# Shaping a nanobody against a Streptomyces NTF2 family protein

The starting design is a nanobody (VHH) that lays its third binding loop, CDR3, alongside a strand of its target, a nuclear transport factor 2 family protein from Streptomyces. All structures here are computed rather than measured, so read every effect on binding as a prediction.

Target sequence, possibly one domain of the protein: MPTADATAPTGLREAHRACLDAEIEGDTTTLEGLLAEDFTLTHVTGYVQPKAEWLAQMRQGRFVYHSIEEKDTAFDVDDDGTARLTARTLADATVYGTRADWRLGLATVYACHDDAWVATDRRRHLVIRAAGLVGA

Starting binder: EVQLVESGGGVVQPGGSLRLSCAASGFTVSDYDMSWVRQAPGKGPEWVSSIFRRGGLLLYADSVKGRFTISRDNSKNTLYLQMNSLRPEDTALYYCAKEDKEEHEFTYSSQGTLVTVSS

Modelled complex:
Amino acid sequence: MPTADATAPTGLREAHRACLDAEIEGDTTTLEGLLAEDFTLTHVTGYVQPKAEWLAQMRQGRFVYHSIEEKDTAFDVDDDGTARLTARTLADATVYGTRADWRLGLATVYACHDDAWVATDRRRHLVIRAAGLVGA
Amino acid sequence: EVQLVESGGGVVQPGGSLRLSCAASGFTVSDYDMSWVRQAPGKGPEWVSSIFRRGGLLLYADSVKGRFTISRDNSKNTLYLQMNSLRPEDTALYYCAKEDKEEHEFTYSSQGTLVTVSS
Repeated sequence: MPTADATAPTGLREAHRACLDAEIEGDTTTLEGLLAEDFTLTHVTGYVQPKAEWLAQMRQGRFVYHSIEEKDTAFDVDDDGTARLTARTLADATVYGTRADWRLGLATVYACHDDAWVATDRRRHLVIRAAGLVGA
Repeated sequence: EVQLVESGGGVVQPGGSLRLSCAASGFTVSDYDMSWVRQAPGKGPEWVSSIFRRGGLLLYADSVKGRFTISRDNSKNTLYLQMNSLRPEDTALYYCAKEDKEEHEFTYSSQGTLVTVSS
């Protein structure tokens, strides 16, 4: 099947929404079950943060997600039963005590095991676009 | 009418320093999150650093942290990148980029300024 927003695999959109809702609510108990044991979060800086560290820092108030708005959500399903979900996000978040509007591209890899989707890897990057070519 | 003009690039030896400038017109720099982006030959654009209007937050890619400093001078409507301890892998065309509040992204549209680090 072509990778389009309207044709997401069964359950994938729900798993993603549950992750976002748990992040916004700071619900690390729910997140624990939605993330693979070896899940990592790669930050815009390049730091690869282990699952346990990220969840502990959320409990400590070092990551507080006040809101997350997504647009252009899309997915691509691989032959091995994994799916890659991408979106452009605007997150109002406090990170290490500093609140900012984070304009982040999001790529999350989900794997389906026993009819449940869990996130195995997430990357965040600043979304950068060349608006026009110099010398055009 | 938004324009960003980068300057300050050049050829420098490893370990050297350069200060890049980005003169902005058509908007007030302090009203927007601003970024530096670089593109090495044969590679895609790479984010380098951002300065956020809210809270004064400064953010750096791990590859440049401790060596590069982003700043702005609001009286001159200019963004800066101070680059110290330059390495050959810093060789790239450098652009400044302005947030696009509606598209949740940073955009650049200028010629950039070329930094070459070589012995």

Numbering is sequential along each chain and follows no antibody scheme. Binder F106 and Y108 form backbone hydrogen bonds with the target stretch from V127 to A131, while binder V37 and W47 cover target I128. Binder H104 rests against target K71, T89 and L90, and nearby binder glutamates pair with target R88, R103 and R129. Around CDR2, binder F52, L57 and L59 gather at target W102, and binder R53 and R54 pair with target D101.

Each round changes the binder and compares the result with the running best.

## Round 1

What does L to V at position 57 do?

Prediction: This change is predicted to improve binding. In CDR2, leucine touches target T98 and W102. Valine keeps the W102 contact, and binder R54 picks up target A100. A compact hydrophobic side chain appears sufficient beside the tryptophan ring. V57 is carried forward.

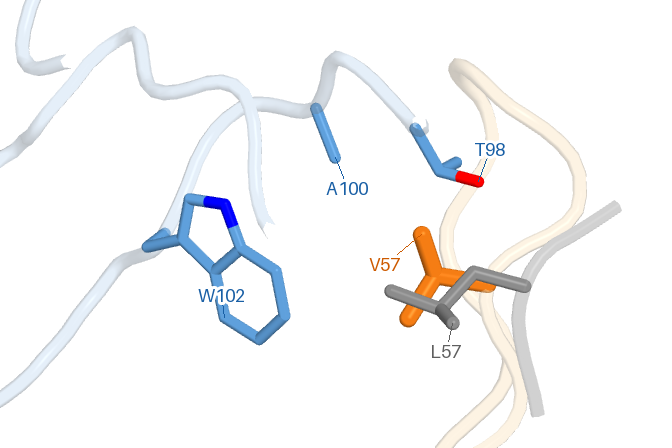
L to V at position 57, with the old side chain gray, the new one orange, and target T98, A100 and W102 blue. Each close-up shows one of several predicted models, with close polar atoms joined by dashes; a bond that most other predictions lack is treated as absent in the text.

## Round 2

How does E to D at position 99 fare?

Prediction: The variant is expected to be a weaker binder. At the start of CDR3, glutamate lies against target R103 and forms a salt bridge with it. The aspartate variant cannot be placed reliably, so its contacts are unknown, though the shorter acid may struggle to reach the arginine. E99 stays.

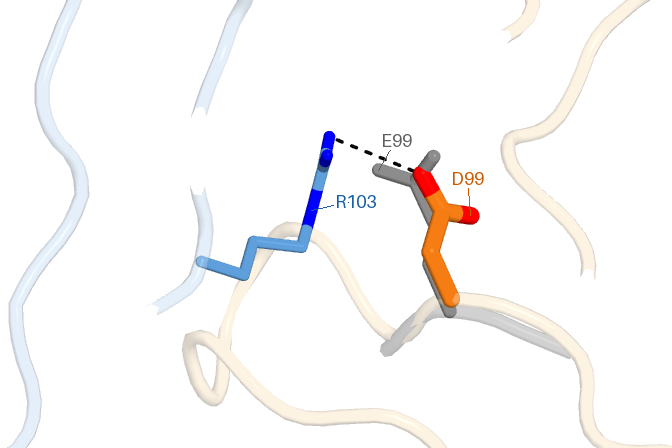
E to D at position 99, with target R103.

## Round 3

What follows from L to H at position 59?

Prediction: A large predicted loss follows. Leucine, at the far end of CDR2, sits against target W102, whereas the histidine variant has no dependable binding pose. A polar ring may be a poor substitute in this hydrophobic contact. L59 stays.

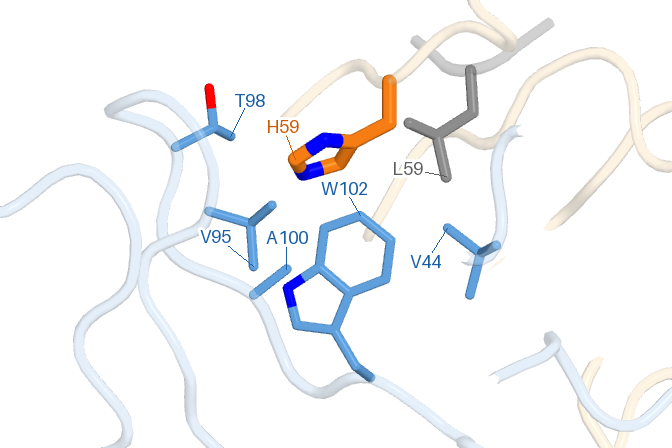
L to H at position 59, with target V44, T98 and W102.

## Round 4

What is the effect of E to K at position 103?

Prediction: The change is predicted to be neutral. This CDR3 glutamate forms a salt bridge and a backbone hydrogen bond with target R88, which lysine only grazes. Since even charge reversal is tolerated, the pairing probably contributes little overall. The running best keeps E103.

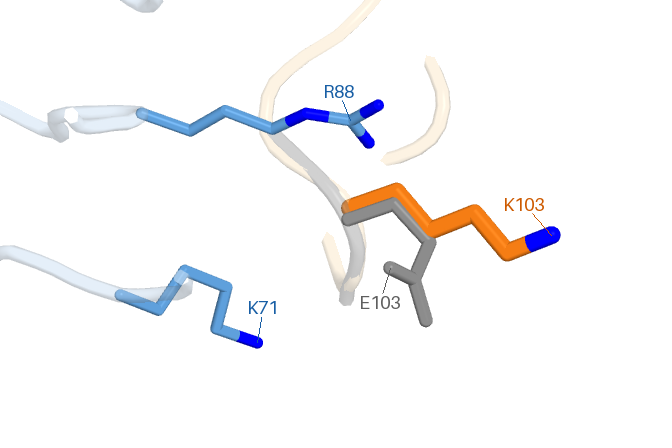
E to K at position 103, with target K71 and R88.

## Round 5

What happens with F to R at position 106?

Prediction: This is predicted to impair binding severely. Phenylalanine leans on target L126 while its backbone pairs with target V127 and R129. With arginine, the binder's placement becomes uncertain. A positive charge plausibly fits badly among these hydrophobic residues. The change is dropped.

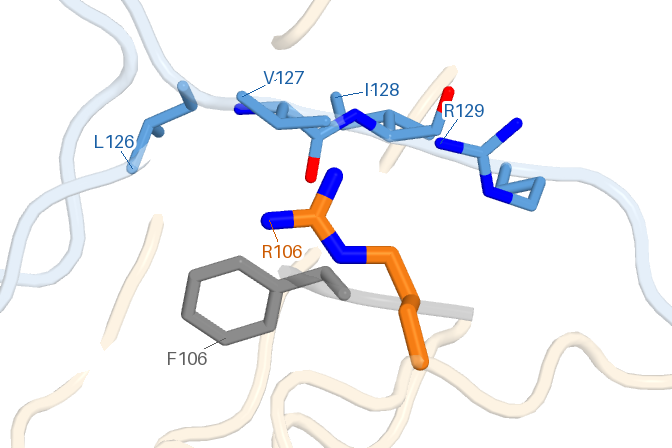
F to R at position 106, with the variant overlaid on the earlier pose beside target L126, V127, I128 and R129.

## Round 6

How do F to M at position 106 and T to V at position 107 fare together?

Prediction: The pair is predicted to be beneficial. Methionine gives up target L126 but preserves the backbone pairing. Valine, which swaps threonine's hydroxyl for a methyl group, keeps target R129 and adds target A131.

Elsewhere, binder D100 gains a salt bridge with target R129, and binder F52 and H104 reach target A100 and R103, respectively. Binder D33 loses its bridge to target R103, and binder R54 lets go of target D92 and A100. Neither change can be credited alone, and both are carried forward.

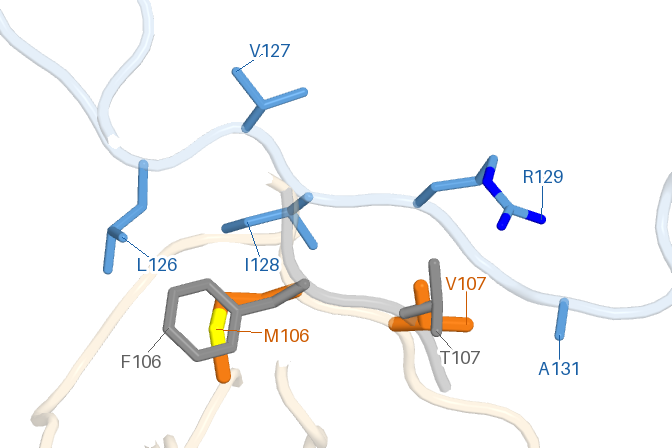
F to M at position 106 and T to V at position 107, with target L126, V127, I128, R129 and A131.

## Round 7

What does Y to W at position 108 do?

Prediction: It is expected to reduce affinity sharply. At the end of CDR3, tyrosine contacts target I128, R129 and A130. Tryptophan retains the backbone hydrogen bonds to target R129 and A131 but loses I128, suggesting that the larger ring cannot settle against that side chain. Y108 stays.

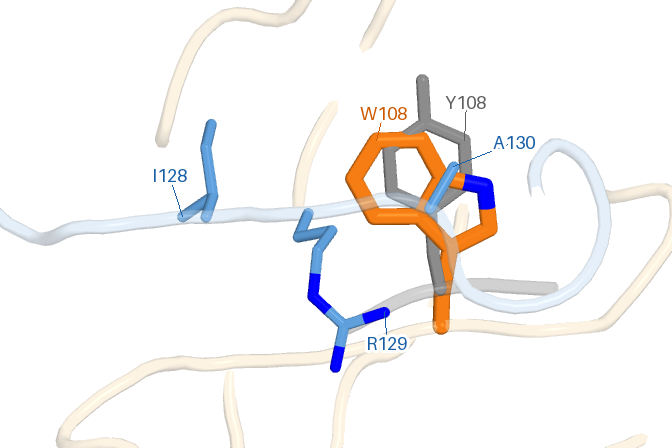
Y to W at position 108, with target I128, R129 and A130.

## Round 8

What follows from H to W at position 104?

Prediction: The result is a predicted gain. In the middle of CDR3, histidine touches target K71, R88, T89, L90 and R103. Tryptophan keeps these and extends to target E69 and E70, although binder E103 loses a salt bridge with target K71. The broad ring probably covers these neighboring strands more fully, including the nonpolar stems of their charged side chains. W104 joins the running best.

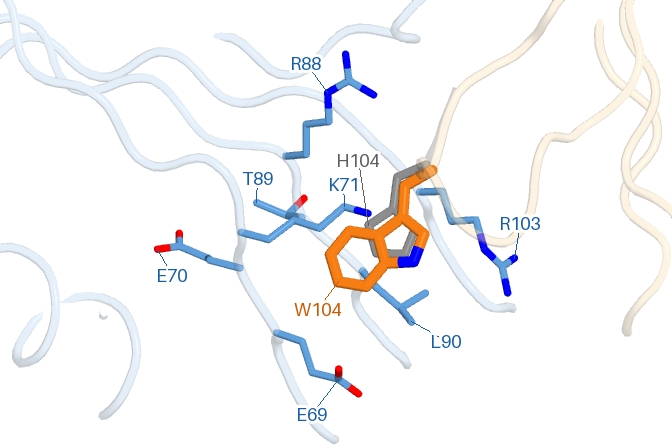
H to W at position 104, with target E69, E70, K71, R88, T89, L90 and R103.

## Round 9

How does W to F at position 104 fare?

Prediction: Phenylalanine is predicted to be deleterious. It holds most of tryptophan's contacts but misses target E70. Binder V107 also loses target R129, while binder K101 gains target R103. As with histidine, the smaller ring seems to cover this patch less well. W104 stays.

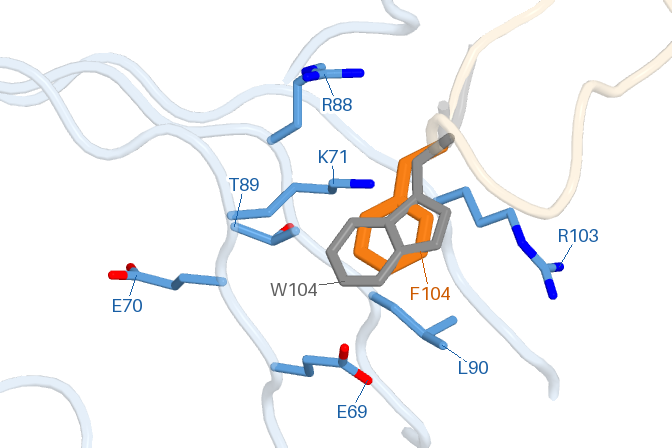
W to F at position 104, with target E69, E70, K71, R88 and L90.

## Round 10

What is the effect of Y to P at position 108?

Prediction: Affinity is expected to stay about the same. Proline lacks a backbone NH, and the hydrogen bonds to target R129 and A131 disappear. It still rests on target I128 and R129 and trades A130 for L133, while binder M106 gains target L126. Set beside round 7, this suggests that contact with I128 matters more than aromatic character. Y108 is retained.

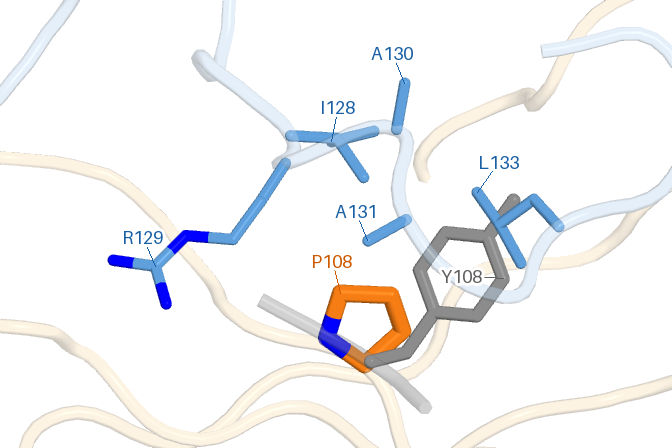
Y to P at position 108, with target I128, R129, A130, A131 and L133.

## Round 11

What happens with V to D at position 107?

Prediction: This brings a predicted loss. Valine now lies against target R129, A131 and L133. Aspartate only brushes R129 and A131, and binder D100 loses its salt bridge to R129. Despite the nearby positive charge, this site appears to prefer nonpolar packing. V107 stays.

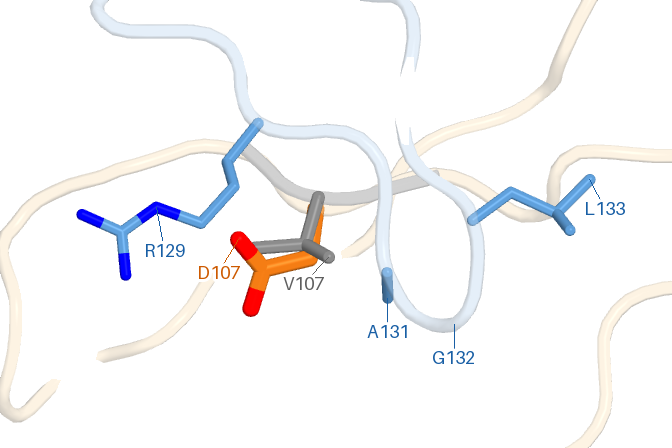
V to D at position 107, with target R129, A131, G132 and L133.

## Round 12

What does L to K at position 59 do?

Prediction: Lysine is predicted to impair binding. Both side chains touch target W102. Elsewhere, binder M106 gains target L126 and binder E99 loses its packing against target R103. These contacts do not clearly explain the outcome, though placing a charge in a hydrophobic site may be costly. L59 stays.

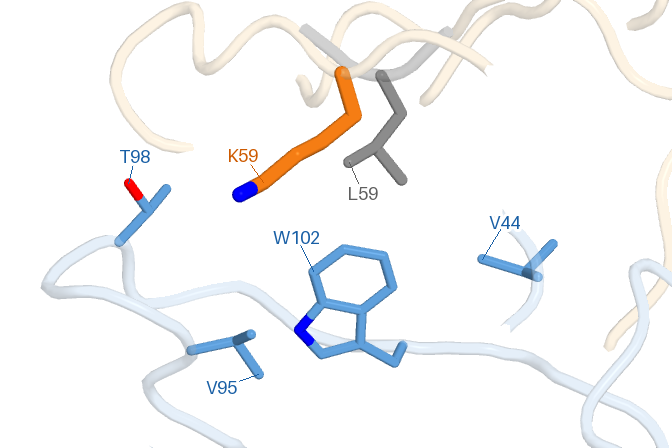
L to K at position 59, with target V44, V95, T98 and W102.

## Round 13

How do L to W at position 59 and D to L at position 100 fare together?

Prediction: The variant is expected to be a weaker binder. Tryptophan keeps target W102 and adds target V44 and T45. In CDR3, leucine cannot form aspartate's salt bridge and scarcely reaches target R129. The bulkier ring, the lost charge or both could be responsible. Neither change is kept.

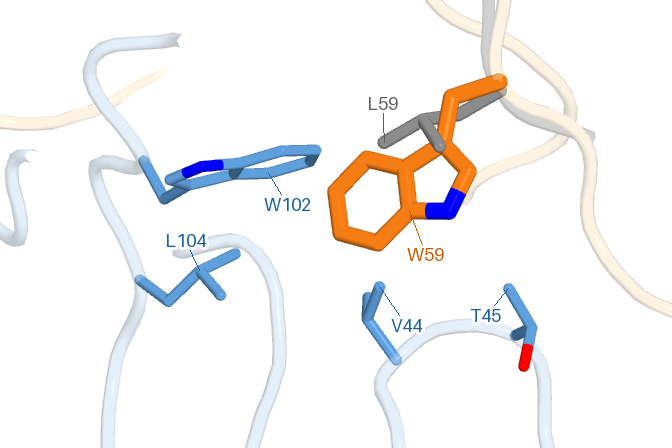
L to W at position 59, with target V44, T45, W102 and L104.

## Round 14

What follows from E to Q at position 103?

Prediction: Predicted binding is essentially unchanged. Glutamine preserves the backbone hydrogen bond to target R88. It removes both the salt bridge with that arginine and a like-charge approach to target D72, effects that may offset each other. As in round 4, the acid seems dispensable, but the running best keeps E103.

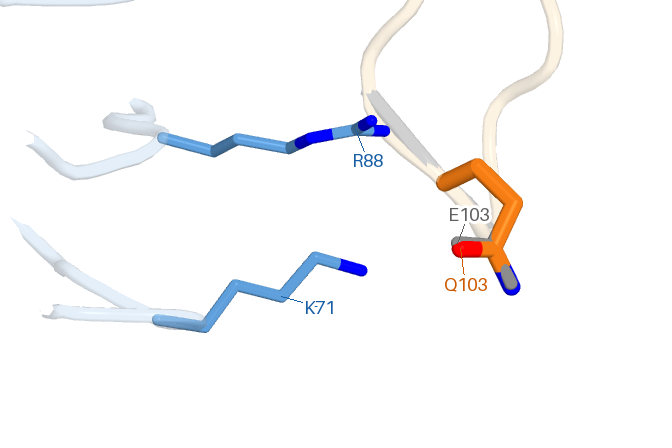
E to Q at position 103, with target K71 and R88.

## Round 15

What is the effect of R to A at position 53?

Prediction: The change is expected to enhance affinity. This CDR2 arginine forms a salt bridge with target D101 but also sits near positively charged target R103. Alanine makes no lasting target contact. Binder V57 gains contact with target W102, while binder F52 and D62 lose packing against target A100 and T45, respectively. Relief from repulsion may outweigh the lost bridge. A53 is carried forward.

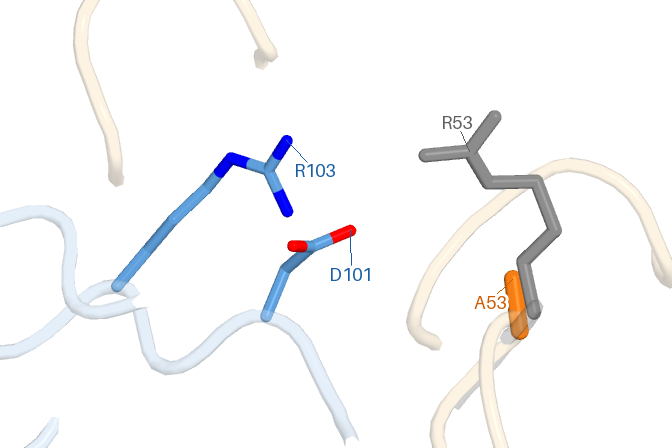
R to A at position 53, with target D101 and R103.

## Round 16

How do W to H at position 104 and M to F at position 106 fare together?

Prediction: Restoring these starting residues gives a large predicted loss. Histidine surrenders target E69 and E70, while phenylalanine keeps the backbone pairing and recovers target L126. Binder E103 gains a salt bridge with target R88, but binder W47 and V57 lose target T45 and T98, respectively. Round 8 suggests that removing tryptophan contributes, although each change's share is unknown. Both are dropped.

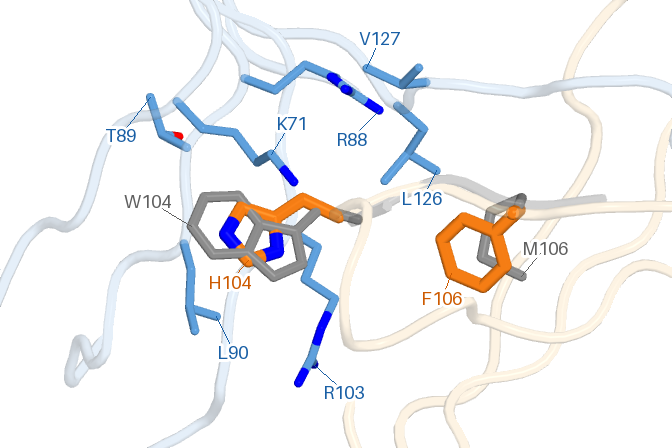
W to H at position 104 and M to F at position 106, with target K71, R88, L90, L126 and V127.

## Round 17

What happens with M to V at position 106?

Prediction: Valine is predicted to be neutral. It maintains the backbone hydrogen bonds to target V127 and R129 and adds contact with target I128, as does binder P45. Either nonpolar side chain apparently supports the strand pairing, and the extra contacts bring no clear advantage. M106 stays.

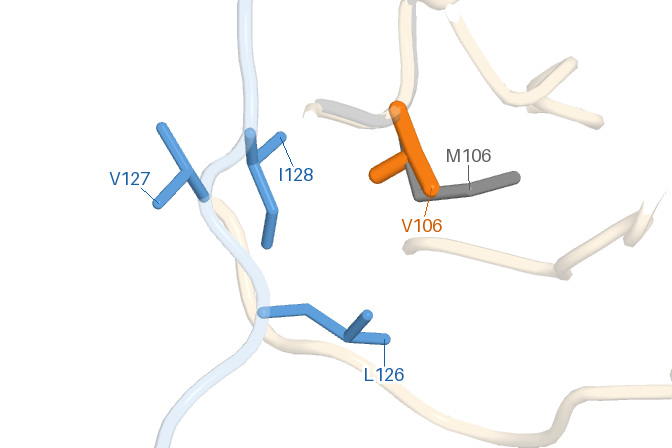
M to V at position 106, with target L126, V127 and I128.

## Round 18

What does D to E at position 100 do?

Prediction: No appreciable shift in affinity is expected. In the running best, aspartate now only skims target R129, and the longer glutamate finds no consistent partner. Neither acid seems to contribute much in this setting. D100 stays.

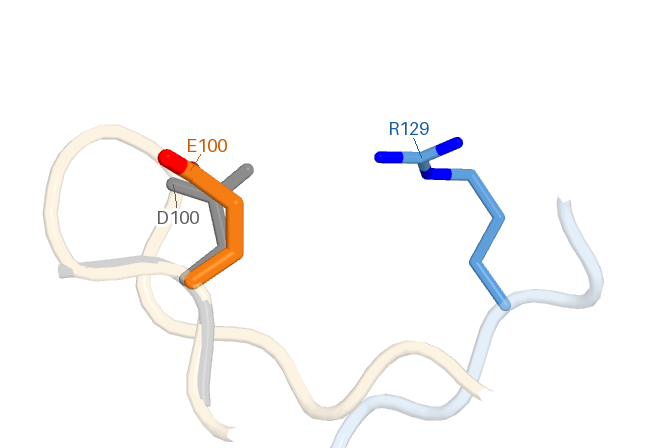
D to E at position 100, with target R129.

## The final design and what the target wants

The overall best design comes from round 15 and is expected to be a much stronger binder than the start, with a confidently modeled interface. It carries R to A at position 53, L to V at position 57, H to W at position 104, F to M at position 106 and T to V at position 107.

Final binder: EVQLVESGGGVVQPGGSLRLSCAASGFTVSDYDMSWVRQAPGKGPEWVSSIFARGGVLLYADSVKGRFTISRDNSKNTLYLQMNSLRPEDTALYYCAKEDKEEWEMVYSSQGTLVTVSS

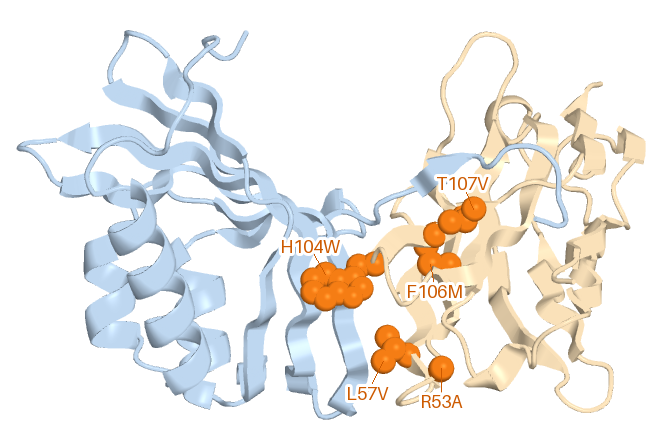
The whole final complex, with the target pale blue, the binder pale orange and side chains that differ from the start as orange spheres.

The predictions favor a CDR3 that pairs its backbone with the target stretch from V127 to A131 and packs closely around it. On the binder, that means methionine or valine at 106, valine at 107, and a residue at 108 that reaches target I128, as tyrosine and proline do. They also favor a broad tryptophan at 104 and glutamate at 99 opposite target R103.

Around target W102, the preferred binder residues are modest hydrophobic ones, V57 and L59, with a small uncharged residue at 53. Binder position 103 tolerates different charges, and 100 accepts either acid. Binder V37, W47, F52, R54 and E105 also line the interface, but their preferences are untested.

The predictions argue against histidine or lysine at 59, a shorter acid at 99, smaller rings at 104, arginine at 106, aspartate at 107 and tryptophan at 108. They also suggest caution with a salt bridge that brings like charges together, as arginine does at binder position 53.